Client: The target is the cold-shock domain of human protein lin-28 homolog B, an RNA-binding protein. Which site does this antibody Fv face?

Target sequence: RGTGHCKWFNVRMGFGFISMINREGSPLDIPVDVFVHQSKLFMEGFRSLKEGEPVEFTFKKSSKGLESIRVTGP

Starting Fv: VH: EVQLVQSGAEVKKPGSSVKVSCKASGGTFSLYENSWVRQAPGQGLEWMGAILPFIDFINYAQKFQGRVTITADESTSTAYMELSSLRSEDTAVYYCARGTIKSNYFDYWGQGTLVTVSS VL: NFMLTQPHSVSESPGKTVTISCTRSSGSIGSGDVQWYQQRPGSAPTTVIYENNKRPSGVPDRFSGSIDSSSNSASLTISGLKTEDEADYYCQSVDLSTKSFIFGGGTKLTVL

Here is the predicted structure of the unmutated complex.
């Protein structure tokens, strides 16, 4: 549903934010932050992200704003 | 501009409790980890615990487990630390300090609250 | 949890260079970032180095930080010492397994 890159991820706390640059196939004029918890990372190896790492994801609205449901690599 | 303003000095008797407040201004309160660090007279810094409201995280140093309670009120942007069963060795300056959302250091410190425990 | 060990005190003359060590007892110094705080008498600590070697805005470039994996330690180096640098200095790191913050015991810097 969206694509972007990891804005930052705190490995100690297990959460971070994605900077969404495309939403529903359309580029955004201003990137939108999307919350990500490590439990929603569906990747090989250690469940974390590096700053700038490209991602594809689905998301929902929550009390945290936009929140990732499933995050993968491109 | 971020500021952390703590409640005033307190004098307490052994066996009682103290609750210190730390009001934050600036930033999104729930996203930042608020830590409590104390310093006994002439001694070093000692981390007591922290709260990060955004993910409902509370963590206490083992030394204080069972005596310390850390809470937060997001509506007032205020964190609290309560230390129970006070002893004379709990006499210290108590600091609140805010961690960054990206890394593991304190970028802002409160002014400190002197708690004196004496009979 | 691990310990961070600092010398109790160091002293040096104005204009000279001092290095304060911070040695980690178990696990790698590189597994958690190292921070350094300055504390003047009667004041709250302030950050002089974060993330091993970075300076916050307003901290002079004569303050530098490093880590050394072979000795499992971090160092704070202060060059061109000034009398206002006389303070207590604390290193700090994180135990990732417990998510705890760990402080070194502190070093009193005297500028003679």
């Amino acid at each position: 549903r969206g694509t972007g890159h990891c804005k930052w991820f705190n490995v100690r706390m297990g959460f971070g934010f994605i900077s969404m640059i495309n939403r529903e196939g359309s580029p955004l004029d201003i990137p939108v932050d999307v919350f990500v918890h490590q439990s929603k990372l569906f990747m090989e190896g250690f469940r974390s992200l590096k700053e700038g790492e490209p991602v594809e994801f689905t998301f929902k609205k929550s009390s945290k704003g936009l929140e990732s449901i499933r995050v993968t690599g491109p | 501009e971020v500021q952390l303003v703590q409640s005033g000095a307190e004098v307490k008797k052994p066996g009682s409790s103290v609750k210190v407040s730390c009001k934050a201004s600036g930033g999104t309160f729930s996203l930042y980890e608020n830590s409590w660090v104390r310093q006994a007279p002439g001694q070093g810094l000692e981390w007591m615990g922290a709260i990060l409201p955004f993910i409902d995280f509370i963590n206490y140093a083992q030394k204080f487990q069972g005596r310390v309670t850390i809470t937060a009120d997001e509506s007032t942007s205020t964190a609290y630390m309560e230390l129970s069963s006070l002893r004379s060795e709990d006499t210290a300056v108590y600091y609140c300090a805010r961690g960054t959302i990206k890394s593991n250091y304190f970028d802002y410190w409160g002014q400190g609250t002197l708690v004196t425990v004496s009979s | 949890n691990f310990m961070l060990t600092q010398p109790h005190s160091v002293s040096e003359s104005p204009g000279k260079t001092v290095t304060i060590s911070c040695t980690r007892s178990s696990g790698s110094i590189g597994s958690g970032d190292v921070q350094w705080y300055q504390q003047r008498p009667g004041s709250a600590p302030t950050t002089v180095i974060y993330e091993n070697n970075k300076r916050p805005s307003g901290v002079p470039d004569r303050f530098s930080g490093s880590i050394d994996s072979s000795s499992n330690s971090a160092s704070l180096t202060i060059s061109g010492l000034k009398t206002e640098d006389e303070a207590d200095y604390y290193c700090q790191s994180v135990d990732l397994s417990t998510k705890s913050f760990i402080f070194g015991g502190g070093t009193k810097l005297t500028v003679l």

Consultant: The target's site comprises strand residues W8, N10, F15, F17 and F35, loop residues V11, R12, M13, E51 and K64, and helical Q38. Antibody residues carry a VH or VL label, and numbering is sequential along each chain. All structures and outcomes here are computed predictions, untested by experiment.

Client: The first trial is VH E33->D/F54->D, in CDR-H1 and CDR-H2. How does it compare with the parent sequence, our best so far?

Consultant: The calculation strongly disfavors it. Originally, VH E33 forms a salt bridge with target R12, and VH F54 rests against target F17, F35 and K64. The variant cannot be placed reliably. Shortening the acid or putting charge against aromatic rings could each be responsible.

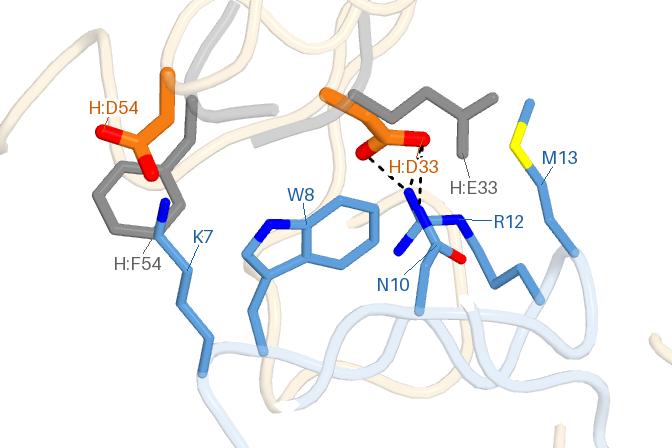
VH E33->D/F54->D near target W8, R12 and M13, with the old binder overlaid on the new pose, old side chains gray, new ones orange and target residues blue. Each close-up shows one of several predicted models, with close polar atoms joined by dashes; some don't hold up in repeat predictions, and the text doesn't count them.

Client: What about VH I101->R, in CDR-H3?

Consultant: It is favored and becomes the parent sequence. Arginine keeps isoleucine's contact with target W8 and adds a backbone hydrogen bond to target N10. Its long side chain can lie along a tryptophan ring, which may explain the fit.

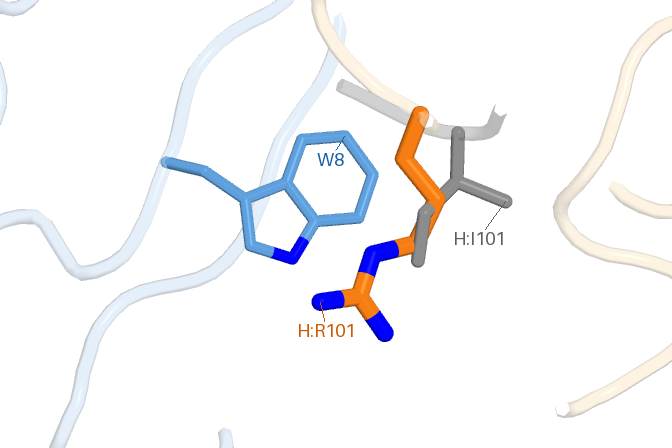
VH I101->R beside target W8.

Client: How does VH L52->Y, in CDR-H2, fare?

Consultant: It is disfavored. Tyrosine touches target M13 and F15 as leucine does, while target K64 gains a backbone hydrogen bond with VH F54 and a salt bridge with VH D56. These contacts do not explain the setback.

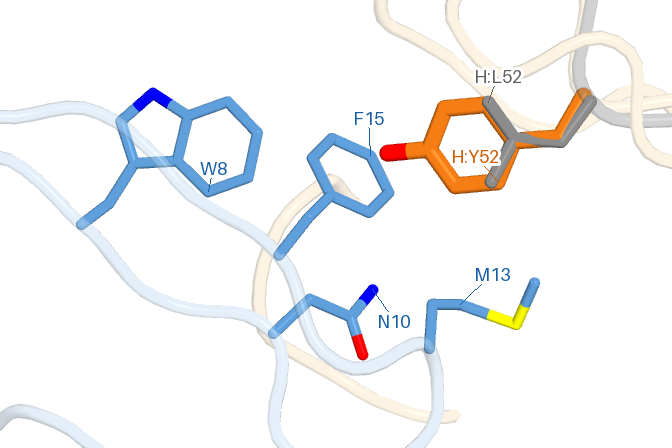
VH L52->Y near target M13 and F15.

Client: And VH K102->Y, in CDR-H3?

Consultant: The calculation disfavors it. Both side chains lie against target W8, but tyrosine gives up lysine's salt bridge to target E51, suggesting that positive charge matters here.

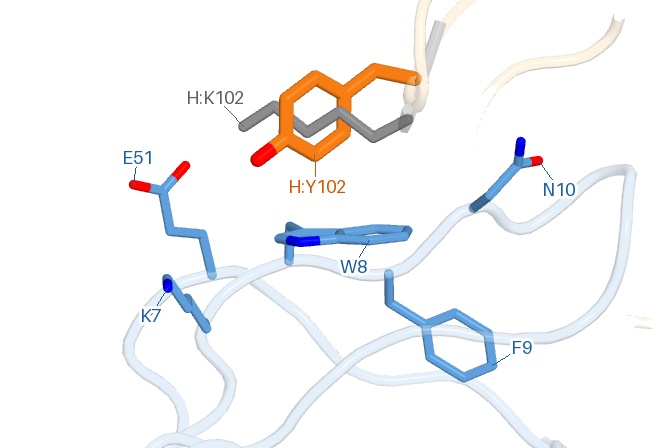
VH K102->Y with target W8, N10 and E51.

Client: What does VH K102->R do?

Consultant: It is neither favored nor disfavored, so lysine stays. Arginine retains the bridge to target E51, trading contact with target W8 for a backbone hydrogen bond to target N10. VH S103 also gains a backbone bond to target R12. Preserving the charge plausibly makes the exchange tolerable.

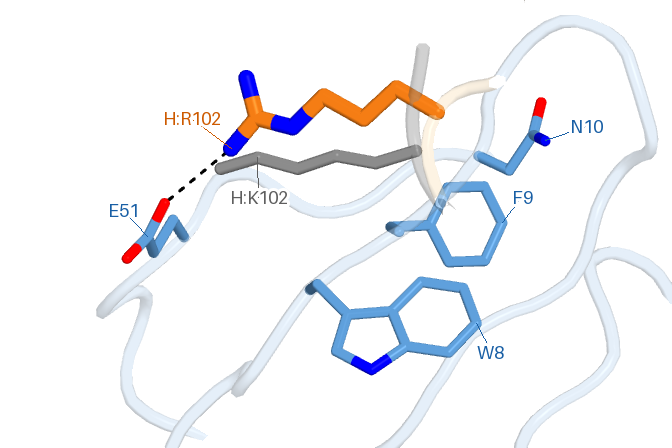
VH K102->R with target W8, N10 and E51.

Client: What happens with VL K99->G, in CDR-L3?

Consultant: It is heavily disfavored. Lysine touches target M13 and makes a backbone hydrogen bond to target R12; with glycine, no dependable arrangement of the complex emerges. Added loop flexibility or lost packing might matter in this parent sequence.

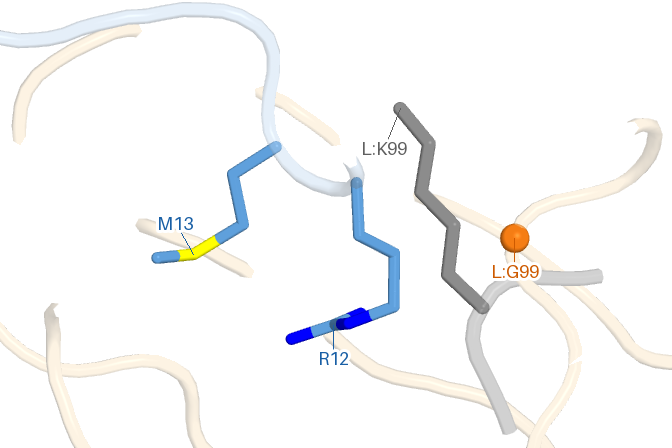
VL K99->G near target R12 and M13.

Client: And VL F101->D, in the same loop?

Consultant: This substitution is disfavored. A salt bridge to target R12 replaces the ring's packing against it, and VH F54 gains a backbone bond to target K64. However, VH N104 loses its hydrogen bond to target R12, so the new charge may disturb that arginine's existing partners.

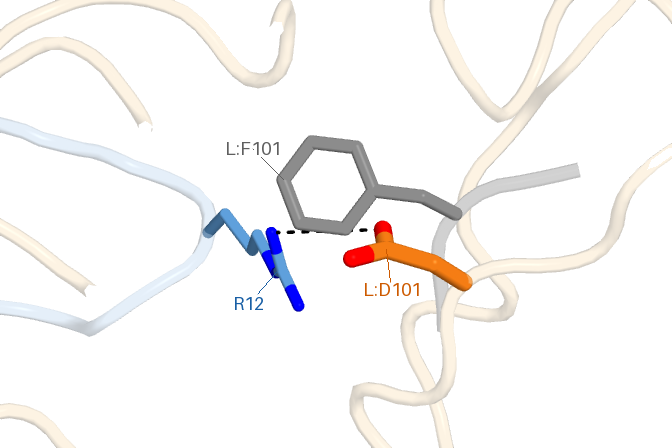
VL F101->D beside target R12.

Client: How about the longer acid, VL F101->E?

Consultant: The calculation disfavors it too. Glutamate likewise bridges to target R12, and VH K102 gains a backbone bond to target N10. But VH I55 leaves target F35, and VH R101 approaches the similarly charged target K7. With either acid, a new salt bridge apparently fails to repay the accompanying changes.

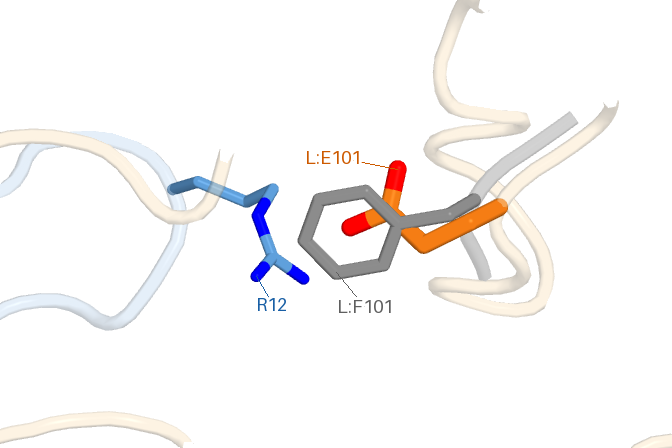
VL F101->E beside target R12.

Client: What comes of VH L52->A/K102->E?

Consultant: The pair is strongly disfavored, and its placement is uncertain. Alanine trims the leucine that meets target M13 and F15, while glutamate reverses the charge paired with target E51. Lost packing and repulsion are both plausible, but cannot be separated here.

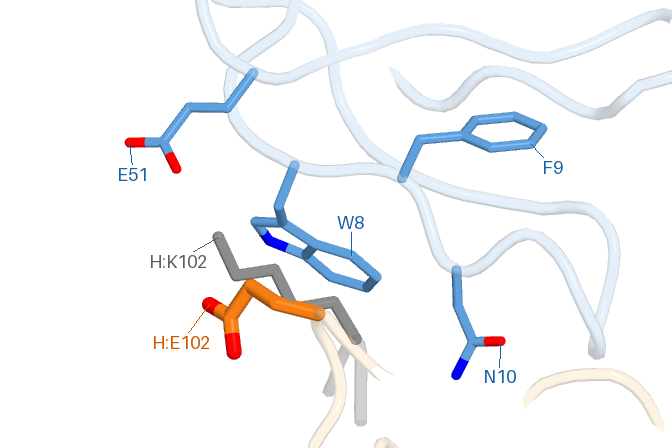
VH K102->E near target W8, N10 and E51.

Client: And VH F57->E, in CDR-H2?

Consultant: It is disfavored by a wide margin. Phenylalanine leans on target M13, whereas the variant yields no trustworthy model of the complex. A charged carboxylate is probably a poor replacement for a ring beside nonpolar methionine.

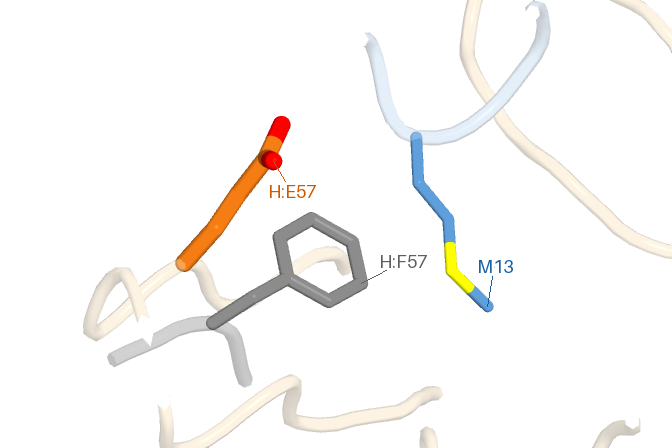
VH F57->E beside target M13.

Client: How does VH L52->N/VL F101->I turn out?

Consultant: The calculation favors it, and both substitutions enter the parent sequence. Asparagine only grazes target M13 and F15, where leucine packs, while isoleucine maintains contact with target R12. VH F54 and VH K102 gain backbone bonds to target K64 and N10, respectively, and VH R101 replaces VH L31 against target F17. The interface may settle better around smaller or more polar side chains, though neither substitution can be credited alone.

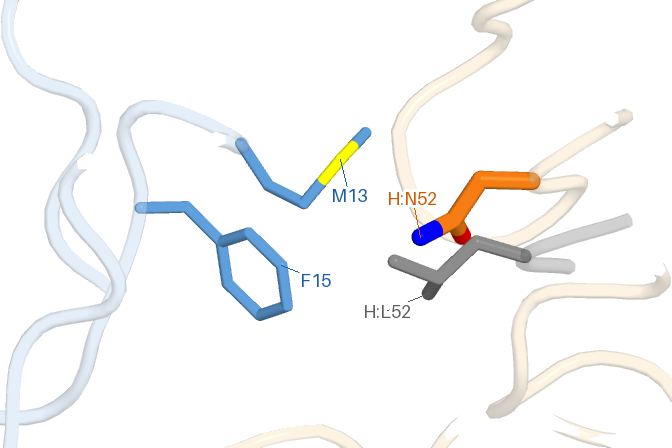
VH L52->N near target M13 and F15.

Client: What about VH F54->L/R101->M?

Consultant: It is strongly disfavored. Leucine keeps target F15 and the backbone bond to target K64, but loses packing with target F17, F35 and K64. Methionine retains target W8 and N10 while swapping target F17 for F15. VH I55 also loses target M13, and VH K102 its bond to target N10. Reduced coverage of the aromatic patch is a likely cause.

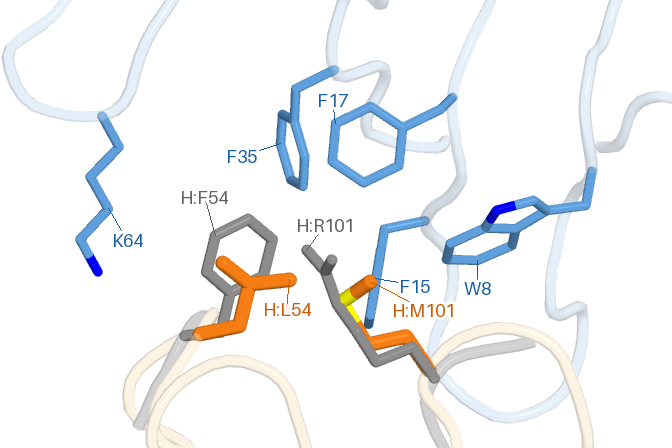
VH F54->L/R101->M among target W8, F15, F17, F35 and K64.

Client: And VH I55->V/VL I101->Q, in CDR-H2 and CDR-L3?

Consultant: The calculation has no real preference, so the parent sequence stands. Valine keeps target F15 and F35 but not M13, and glutamine lies against target R12 as isoleucine does. Possibly compensating, VH E33 reaches target M13 and VL K99 gains a hydrogen bond to the backbone of target R12.

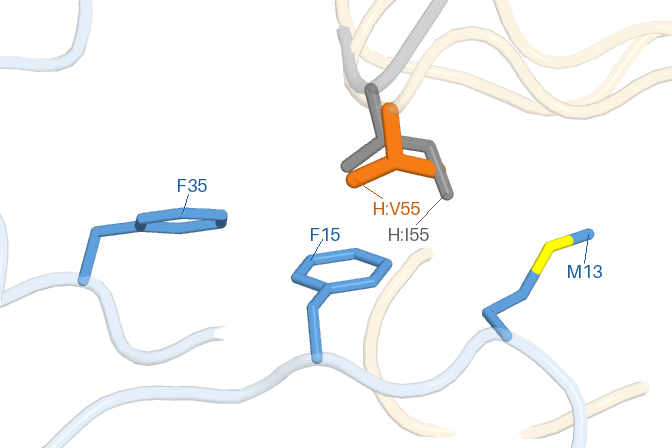
VH I55->V with target M13, F15 and F35.

Client: What does VL K99->G do in the current parent sequence?

Consultant: This time it is neutral, and is not kept. The backbone bond to target R12 survives without a side chain, while target M13 exchanges VH I55 and VH F57 for VH E33. Here the lysine has no contact with target M13 to lose, which might explain the contrast with its earlier trial.

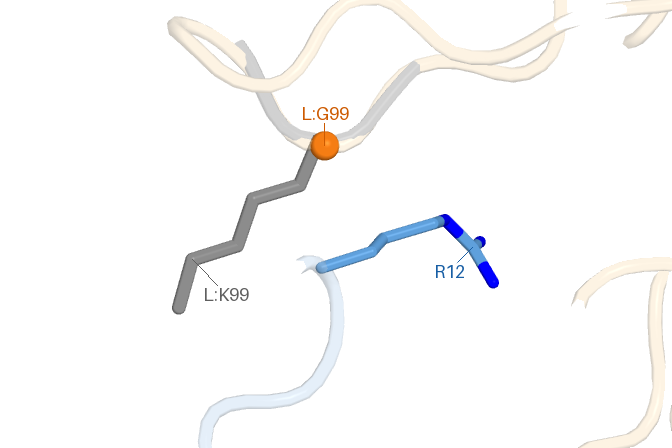
VL K99->G beside target R12.

Client: How does VL G32->Q, in CDR-L1, fare?

Consultant: It is slightly favored and is carried forward. Neither residue touches the target consistently, so the contacts leave this small gain unexplained.

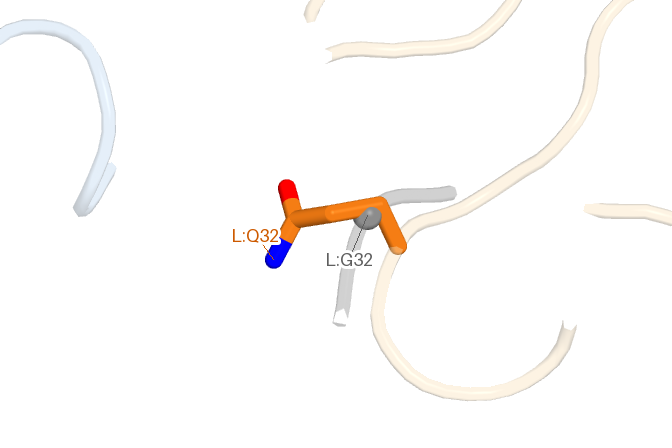
VL G32->Q, with no target residue near enough to draw.

Client: And VH F54->L/S103->N, in CDR-H2 and CDR-H3?

Consultant: The calculation disfavors the pair. Leucine keeps the backbone bond to target K64 but loses the ring's packing with target F15, F17, F35 and K64. Asparagine, like serine, merely brushes target N10. VH L31 picks up those target phenylalanines, while VH R101 loses target F17 and VL L96 loses target V11. The missing ring is a reasonable suspect, although no trial changes it alone.

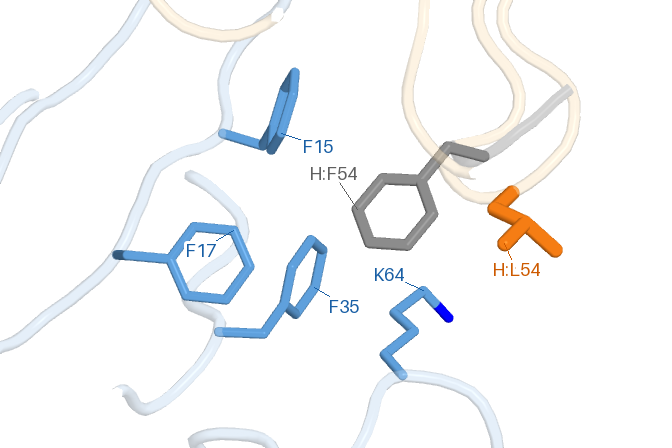
VH F54->L with target F15, F17, F35 and K64.

Client: Which design comes out best overall?

Consultant: The one carrying VH L52->N/VH I101->R/VL G32->Q/VL F101->I. It is strongly favored over the start, with moderate confidence in its predicted interface.

Final Fv: VH: EVQLVQSGAEVKKPGSSVKVSCKASGGTFSLYENSWVRQAPGQGLEWMGAINPFIDFINYAQKFQGRVTITADESTSTAYMELSSLRSEDTAVYYCARGTRKSNYFDYWGQGTLVTVSS VL: NFMLTQPHSVSESPGKTVTISCTRSSGSIGSQDVQWYQQRPGSAPTTVIYENNKRPSGVPDRFSGSIDSSSNSASLTISGLKTEDEADYYCQSVDLSTKSIIFGGGTKLTVL

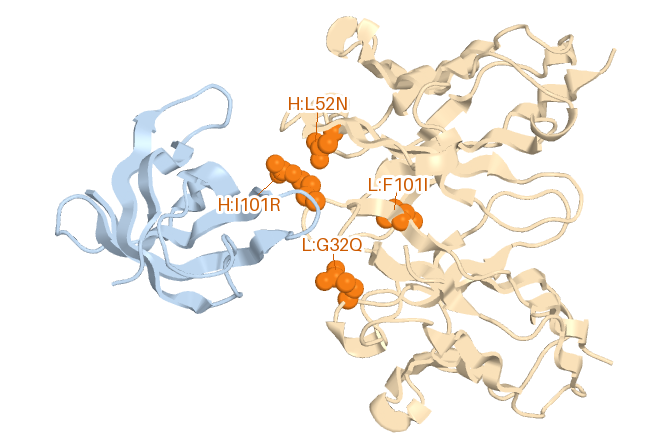
The whole final complex, with the target pale blue, the binder pale orange and side chains that differ from the start as orange spheres.

Client: What does this target want from a binder?

Consultant: The predictions favor hydrophobic cover over target M13, F15, F17 and F35, supplied by aromatic VH F54 and VH F57 and a branched aliphatic residue at VH 55. Near target W8 and N10 they favor long, basic side chains: arginine at VH 101, and lysine or arginine at VH 102 to pair with target E51.

In the favored model, target R12 is surrounded by a salt bridge from VH E33, a hydrogen bond from VH N104, a backbone bond from VL K99, and packing from VL V94, VL L96 and VL I101. Uncharged residues are preferred at VL 101. Asparagine at VH 52 is supported only together with VL I101, and glutamine at VL 32 helps slightly.

The predictions argue against acids at VH 57 or VL 101 and tyrosine at VH 52 or VH 102. Paired substitutions also caution against replacing VH F54 or making VH 102 acidic, while tolerance of glycine at VL 99 depends on the surrounding sequence. An extra salt bridge alone is no assurance of stronger predicted binding.